The binder in this walk-through covers a mostly helical face of a MafI family immunity protein from an unclassified Streptomyces. Acidic and hydrophobic side chains lie side by side on this surface, with loops at its edges.

Target sequence: MTVRLWNQTCDHLDAARAQLTGLPDIDLSATMEFLEHNELGLAFDCLVDLGDDLDLPLSFWQHLDRAAREMRLYSDALHKPHLTAADFCRHQLSAASERE

Starting antibody Fv: VH: QVQLVQSGAEVKKPGSSVKVSCKASGGDMGDSWIGWVRQAPGQGLEWVGSVFLLFGLKNYARKFQGRVTITADKSSNIAYMELTSLRFEDTAVYYCARREYERDELFVSRFAASKEVWGQGTTVTVSS VL: QSALTQPPSASGSPGQSVTISCTGTYNSLRFYYYISWYQQHAGKVPKLMIFETSKRSSGVPDRFSGSKSGNTASLTVSGLQAEDEADYYCSSFFLSNTRGVFGGGTKLTVL

In silico complex, binder last:
Amino acid sequence: MTVRLWNQTCDHLDAARAQLTGLPDIDLSATMEFLEHNELGLAFDCLVDLGDDLDLPLSFWQHLDRAAREMRLYSDALHKPHLTAADFCRHQLSAASERE
Amino acid sequence: QVQLVQSGAEVKKPGSSVKVSCKASGGDMGDSWIGWVRQAPGQGLEWVGSVFLLFGLKNYARKFQGRVTITADKSSNIAYMELTSLRFEDTAVYYCARREYERDELFVSRFAASKEVWGQGTTVTVSS
Amino acid sequence: QSALTQPPSASGSPGQSVTISCTGTYNSLRFYYYISWYQQHAGKVPKLMIFETSKRSSGVPDRFSGSKSGNTASLTVSGLQAEDEADYYCSSFFLSNTRGVFGGGTKLTVL
């Protein structure tokens, strides 16, 4: 179950990452290394950080939200550092939903 | 418990290069994060770049992109920062700092800032 | 310049409280998670005082506290003492490229 769950999380993170590909002044090298080495929490944090400065579509934040839910970033005390990034993701998801 | 000991002061000419070392003692460098910070005389702290030792992931501040190379060798317990094409404004004290890497059973990772350790600093003077 | 803005100076008399601000250029969640505060006495290595916005490093007195409201983080030094006279830096940094930044620093003077 854990391997299958993380495969879906990887797909969501990669889908979010793909929406940043080709954008000017966006360096995805750290994100790609974290994804490649199964550091999904750090990849999530990088994607939230990169998206912070951008006006991204709802789907970007929806993918990150799905990843955060699968990794239990909203509710698990052991994930407190990622919870801060997850809280930002949830706020951005709400903002993007209101625009669309 | 881990201490960072840096190489000694350097005096360099403009246009040359400097390579500062940072050795972990009292413990292994491990799969930690090593950052480099500088401080010019009378000025504030400035990030130069970092390396994550688990797989050699490097990040450089934009100001230094193209002039800085940060490396580490886990087997020797030494990290390095090399700055090329030195200018007078590169005169500064250069610090290394280390944070431990932590990963839980759910593959969610963090760097433990509470265990951050700094080296003593290395003075680099760029002078004609 | 720095993406984190601090006042260049702050002052207080012994026993008073002083608050040093750190404001980000952008509304960024990384200030909630990665804000650190460093104290640096003249000629000394910077010392980490506060990490993760409000957590004190080991050995740091409880008269040092950190907080955040919106896009502004604050370091409050209560019961001000002479040895608190130092430079204070906020920092927001993470592993994404270009994001290890320091504020310009605040020189705290104890009157």

All structures and binding effects described here come from computation, and none has been measured. Each chain is numbered sequentially, without an antibody numbering scheme. Binder residues carry VH or VL, and unprefixed residues belong to the target.

At the outset, CDR-H2 lies against A30, E33, F34 and H37, CDR-H3 reaches W6, E39, L42 and H82, and VL faces D49, D52 and D53. Each mutant is built on the best design so far, called the reference, and compared with it.

## Mutant 1

With VH F107S and VL S96D in place, the target is predicted to be engaged less well than by the reference, the starting Fv. VH F107 normally rests on W6, and VL S96 hydrogen-bonds to D49. The mutant has no reliable pose, so its contacts are unknown. Losing a ring and placing one carboxylate beside another are both plausible costs.

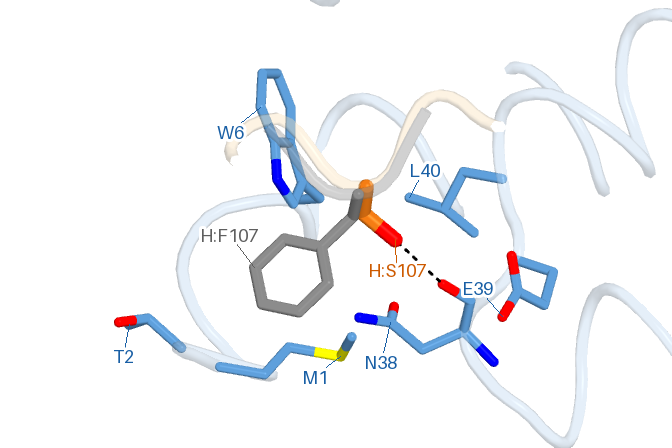
VH F107S near target W6, E39 and L40, with the old side chain gray, the new one orange and target residues blue. In every panel, a dashed line is a polar contact in that particular model; the discussion ignores those that don't recur across predictions.

## Mutant 2

The mutant carrying VH L57F and VL Y33P is predicted to associate less readily than the reference. VH L57 sits against A30 and F34, and VL Y33 against T84. Again the complex cannot be modelled with confidence. Phenylalanine may crowd the helix, or proline may distort CDR-L1.

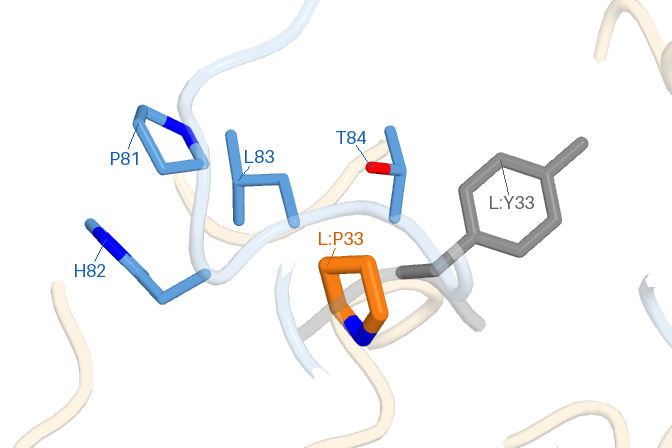
VL Y33P beside target P81, H82, L83 and T84.

## Mutant 3

If VH S109R and VL S96R are engineered into this binder, the target is expected to find it a looser partner. VH S109 hydrogen-bonds to E39, touches L42 and makes a backbone hydrogen bond to H82, while VL S96 bonds to D49. No dependable pose emerges. Arginine complements these acids in charge, but may be too long for sites that hold serine.

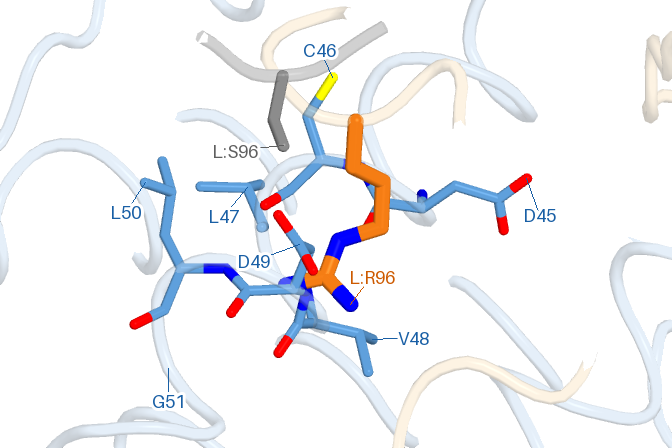
VL S96R, laid onto the reference pose, near target D45, C46 and D49.

## Mutant 4

With VH Y101L/R110Y in place, the target is predicted to be engaged better than by the reference. VH L101 gives up the tyrosine's hydrogen bond and packing with E39 and only grazes L42. VH Y110 keeps the arginine's contact with P81 and adds H82, both good partners for a flat ring.

The pose shifts, bringing VH F52 onto L42, VH L106 onto R72 and VH V108 onto M71. This broader packing may outweigh the lost bond, though neither replacement can take the credit alone. Both carry forward in the new reference.

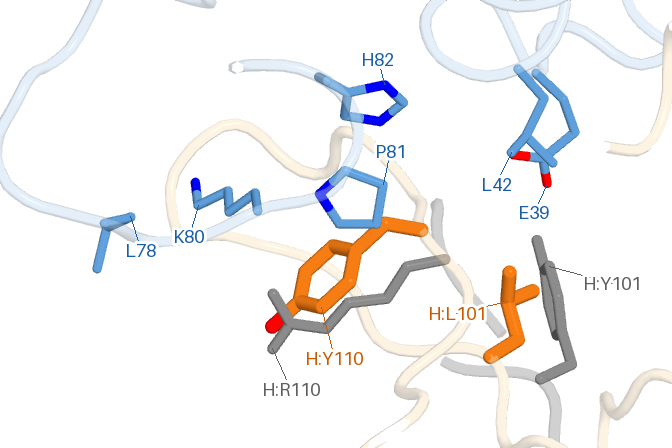
VH Y101L/R110Y with target E39, L42, P81 and H82.

## Mutant 5

The mutant with VH F111L and VL Y32R is predicted to associate about as readily as the reference. Leucine at VH 111 loses the phenylalanine's contact with L42. VL Y32 only brushes D49, D52 and T84 in this reference, whereas arginine packs against D52 and F88 and forms a salt bridge with D52. Gain and loss may cancel, and neither replacement is kept.

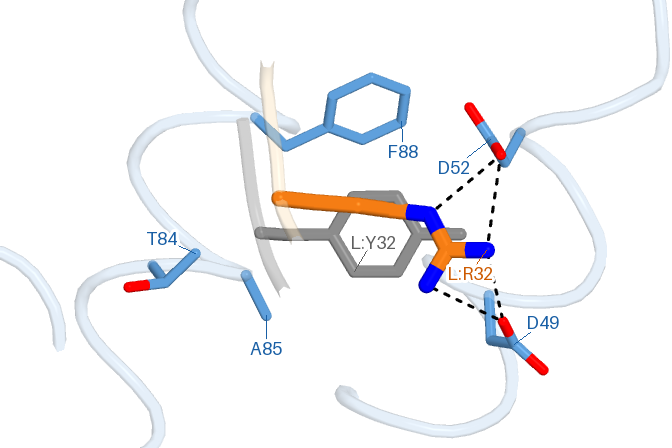
VL Y32R among target D49, D52, T84 and F88.

## Mutant 6

If VH F55L/S109P is introduced, the target is expected to find the binder a looser partner. VH L55 touches E33, F34 and H37, as phenylalanine does. VH P109 retains L42 and the backbone bond to H82, but has no hydroxyl to offer E39. VL L95 gains D45, while VH V108 leaves M71 and VH F111 leaves L42. The missing hydrogen bond and loosened CDR-H3 packing are likely costs.

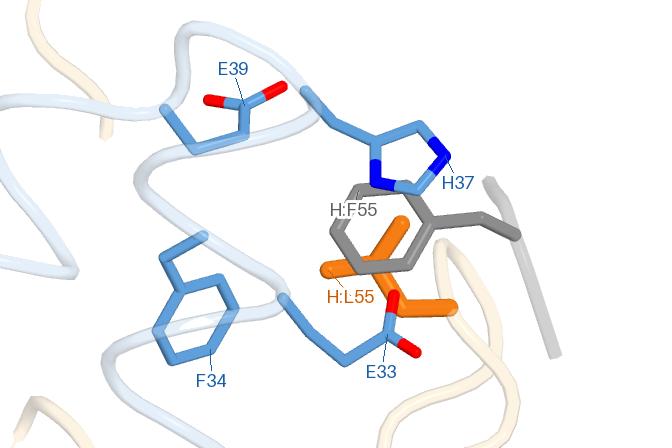
VH F55L against target E33, F34 and H37.

## Mutant 7

With VH L54R and VL Y34E in place, the target is predicted to be engaged far better than by the reference. VH L54, in CDR-H2, merely packs against E39. Arginine preserves that packing and adds a salt bridge, a natural match for a glutamate. VL E34 drops the tyrosine's contact with T84 and finds no lasting partner.

Elsewhere VH L101 settles onto L42 as VH F52 leaves it, VH L106 gains W6, and VL Y26 hydrogen-bonds to D52. The salt bridge is the most direct explanation, but an indirect effect of VL E34 is also possible. This mutant becomes the reference, and in it VL Y32 lies snugly against the target.

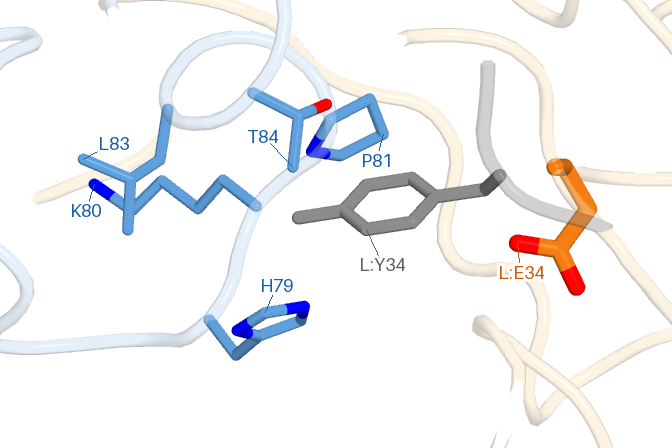
VL Y34E near target K80, P81 and T84.

## Mutant 8

The VL S28K/Y32R mutant is predicted to associate far less readily than the reference. VL S28 has no stable contact by now, and lysine adds a salt bridge to D53. VL Y32, however, packs against V48, D49, D52, T84, A85 and F88 and hydrogen-bonds to both aspartates. Arginine keeps only D49, through packing and a salt bridge. VL Y26 also loses D52, and VH L106 loses W6.

Unlike in mutant 5, arginine here displaces a well-seated ring, which may explain the different outcome.

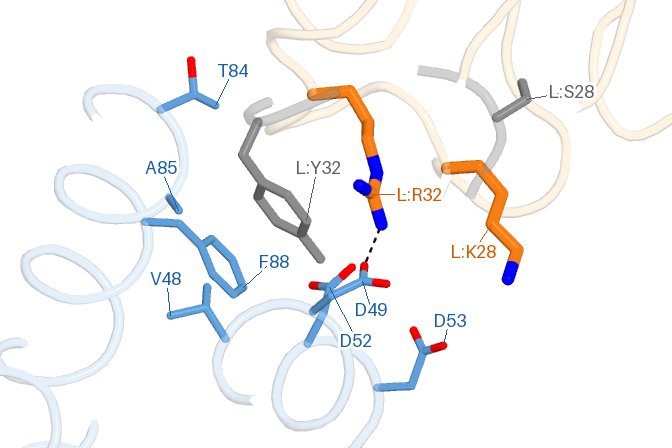
VL S28K/Y32R with target D49, D52, D53 and F88.

## Mutant 9

If VH V108L and VL Y32R are built in, the target is expected to find the binder a much looser partner. VH L108 keeps W6, trades M71 for L40 and makes a backbone hydrogen bond with G41. VL R32 reduces the tyrosine's network to a salt bridge with D52. The pose shifts, and although VL F31 reaches H91, VH L101 leaves L42 and VL Y26 leaves D52. The new contacts apparently cannot repay these losses.

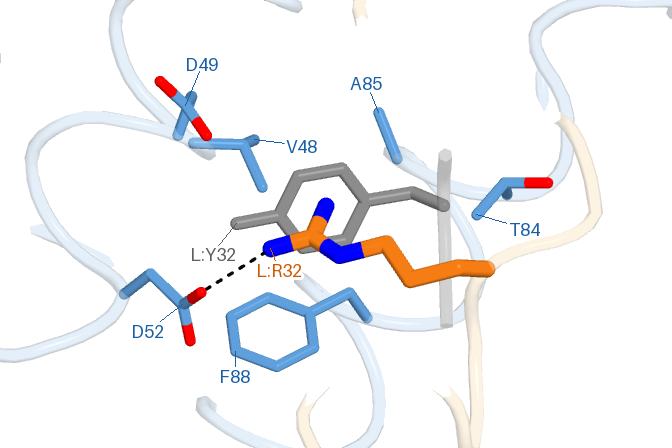
VL Y32R beside target V48, D49, D52 and F88.

## Mutant 10

With VH F52L and VL Y32R in place, the target is predicted to be engaged less well than by the reference. VH L52 still touches F34. VL R32 packs against and forms salt bridges with both D49 and D52, yet abandons V48, T84, A85 and F88. VH L101 and VH S109 lose L42, and VH L106 loses W6. Pairing with both acids may soften the loss, but seems no substitute for the ring.

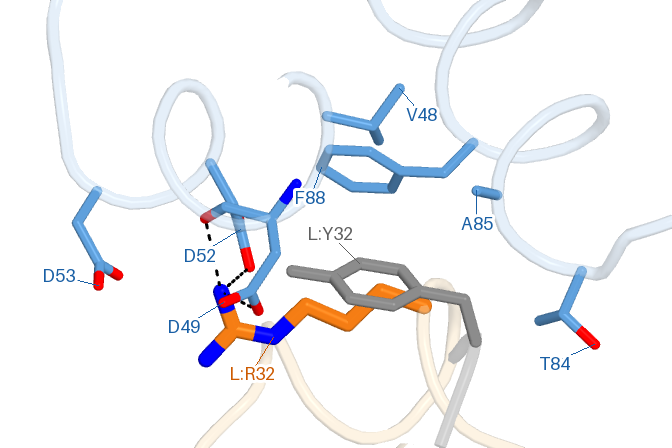
VL Y32R facing target D49, D52 and D53.

## Mutant 11

The mutant combining VH F107G and VL Y32R is predicted to associate far less readily than the reference. VH F107 no longer holds a steady contact, and glycine makes none, though it may leave CDR-H3 more flexible. VL R32 retains only D52, with a salt bridge, and F88. VL L95 gains P81, but VH L106 slips from W6 and VL Y26 from D52. The lost tyrosine network is again a likely cost.

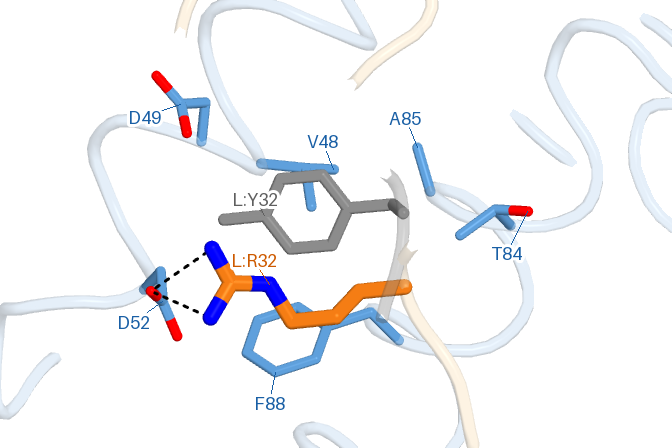
VL Y32R with target D52, T84, A85 and F88.

## Mutant 12

If VL Y32R/T53D is engineered in, the target is expected to find the binder a much looser partner. Neither threonine nor aspartate at VL 53, in CDR-L2, makes a lasting contact. VL R32 holds only D52, by packing and a salt bridge. VL Y26 loses D52, and VL R30 loses its hydrogen bond to the D49 backbone, suggesting that the tyrosine also steadies its neighbors.

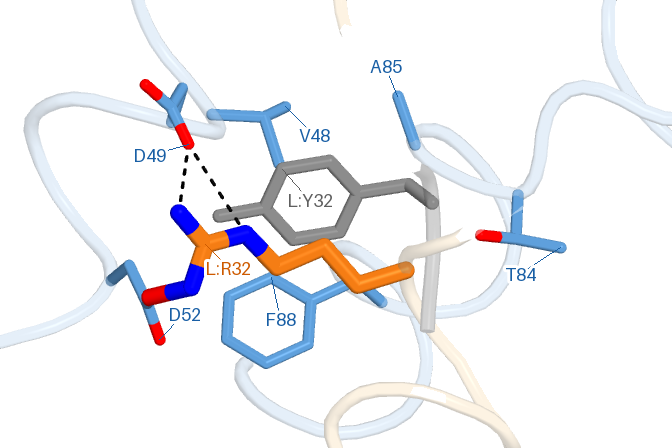
VL Y32R near target V48, D49 and D52.

## Mutant 13

With VL R30L/Y32L in place, the target is predicted to be engaged far less well than by the reference. VL R30 forms salt bridges with D49, D52 and D53, whereas leucine just skims D52. VL L32 keeps only F88. The pose shifts, and contacts with L42 and W6 are lost as well. Purely hydrophobic side chains probably leave this acidic cluster short of partners.

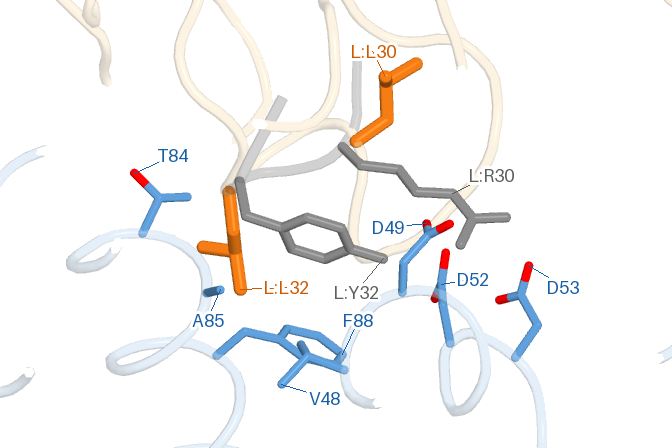
VL R30L/Y32L with target D49, D52, D53 and F88.

## Mutant 14

The mutant with VH S109Y and VL Y32I is predicted to associate far less readily than the reference. Its pose is too uncertain to read contacts from. Tyrosine may not fit where VH S109 meets E39, L42 and H82, and isoleucine cannot make the hydrogen bonds of VL Y32.

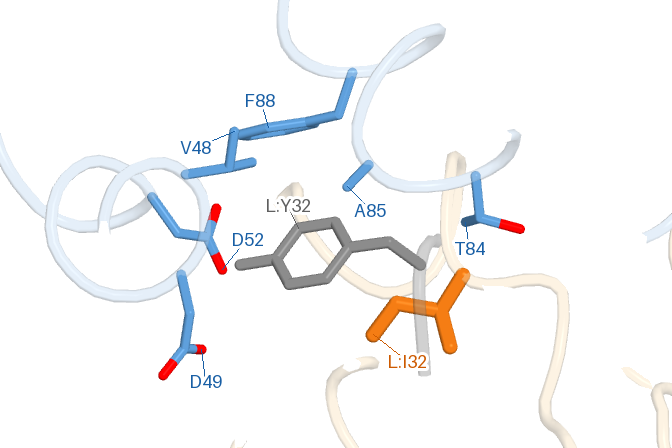
VL Y32I beside target D49, D52, T84 and F88.

## Mutant 15

If VL Y26F/R99K is introduced, the target is expected to find the binder a much looser partner. VL F26 lacks the hydroxyl that bonds to D52 and loses that contact altogether. Lysine at VL 99, in CDR-L3, pairs with D53 instead of the arginine's D49. The pose shifts and VH E105 reaches L78, but VL R30 loses D52 and the D49 backbone. Even conservative replacements seem able to unsettle this polar network.

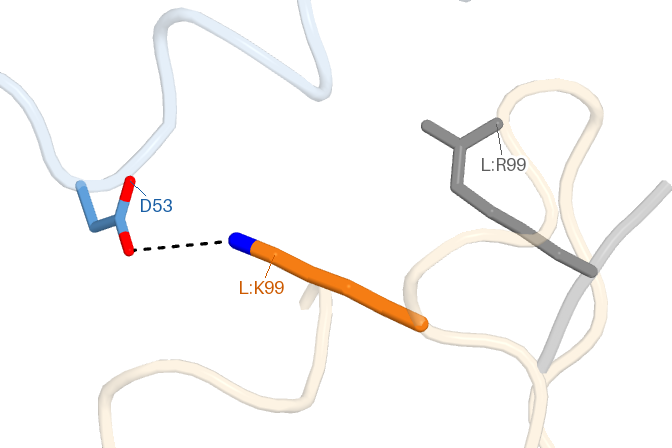
VL R99K and target D53, with the reference binder laid onto the mutant's pose.

## Mutant 16

With VH R54K/V108W in place, the target is predicted to be engaged far less well than by the reference. VH K54 keeps the charge but loses both packing and salt bridge with E39. VH W108 retains W6 and M71 and adds L40, yet the pose shifts, separating VH L101 from L42, VH L106 from W6 and VL Y32 from V48. Lysine's shorter reach, tryptophan's bulk or both may be responsible.

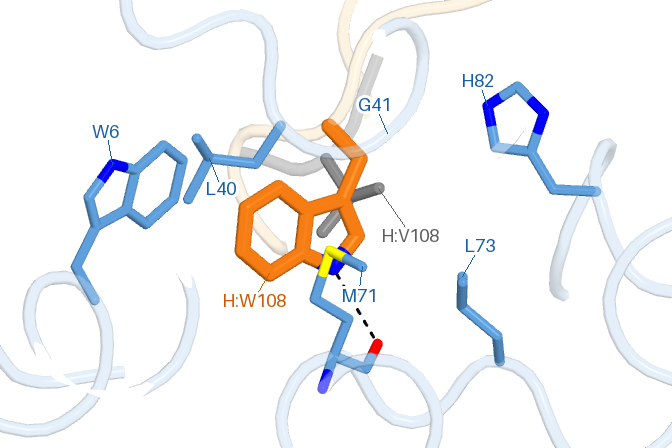
VH V108W among target W6, L40 and M71.

## What this target wants

The best design is mutant 7, which carries VH L54R/Y101L/R110Y and VL Y34E. It has a confidently modelled interface and is predicted to bind far better than the starting Fv.

Final sequence: VH: QVQLVQSGAEVKKPGSSVKVSCKASGGDMGDSWIGWVRQAPGQGLEWVGSVFLRFGLKNYARKFQGRVTITADKSSNIAYMELTSLRFEDTAVYYCARRELERDELFVSYFAASKEVWGQGTTVTVSS VL: QSALTQPPSASGSPGQSVTISCTGTYNSLRFYYEISWYQQHAGKVPKLMIFETSKRSSGVPDRFSGSKSGNTASLTVSGLQAEDEADYYCSSFFLSNTRGVFGGGTKLTVL

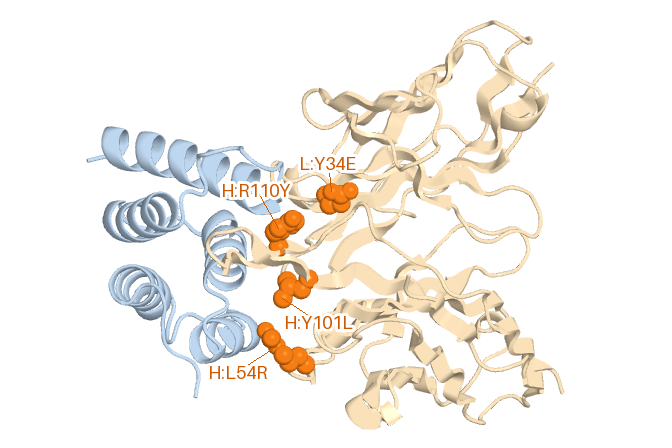
The final complex, with the target pale blue, the binder pale orange and side chains that differ from the start as orange spheres.

The predictions favor a binder that satisfies two acidic sites and packs the surface around them. At E39, they favor arginines at VH 54 and 103, with a small hydrogen-bonding serine at VH 109. At D49, D52 and D53, they favor arginines at VL 30 and 99 alongside tyrosines at VL 26 and 32. VL Y32 appears especially valuable once seated, since it bonds to two acids while covering V48, T84, A85 and F88.

The favored packing comes from hydrophobic VH 52, 55 and 57 around F34, VH L101 and VH F111 on L42, VH L106 and a compact VH V108 at W6, and an aromatic VH 110 on P81 and H82.

Because every replacement comes paired with another, these preferences are inferences. The predictions argue against enlarging VH 108 or 109, exchanging the interface arginines for lysine or leucine, and trading a well-packed tyrosine for a salt bridge.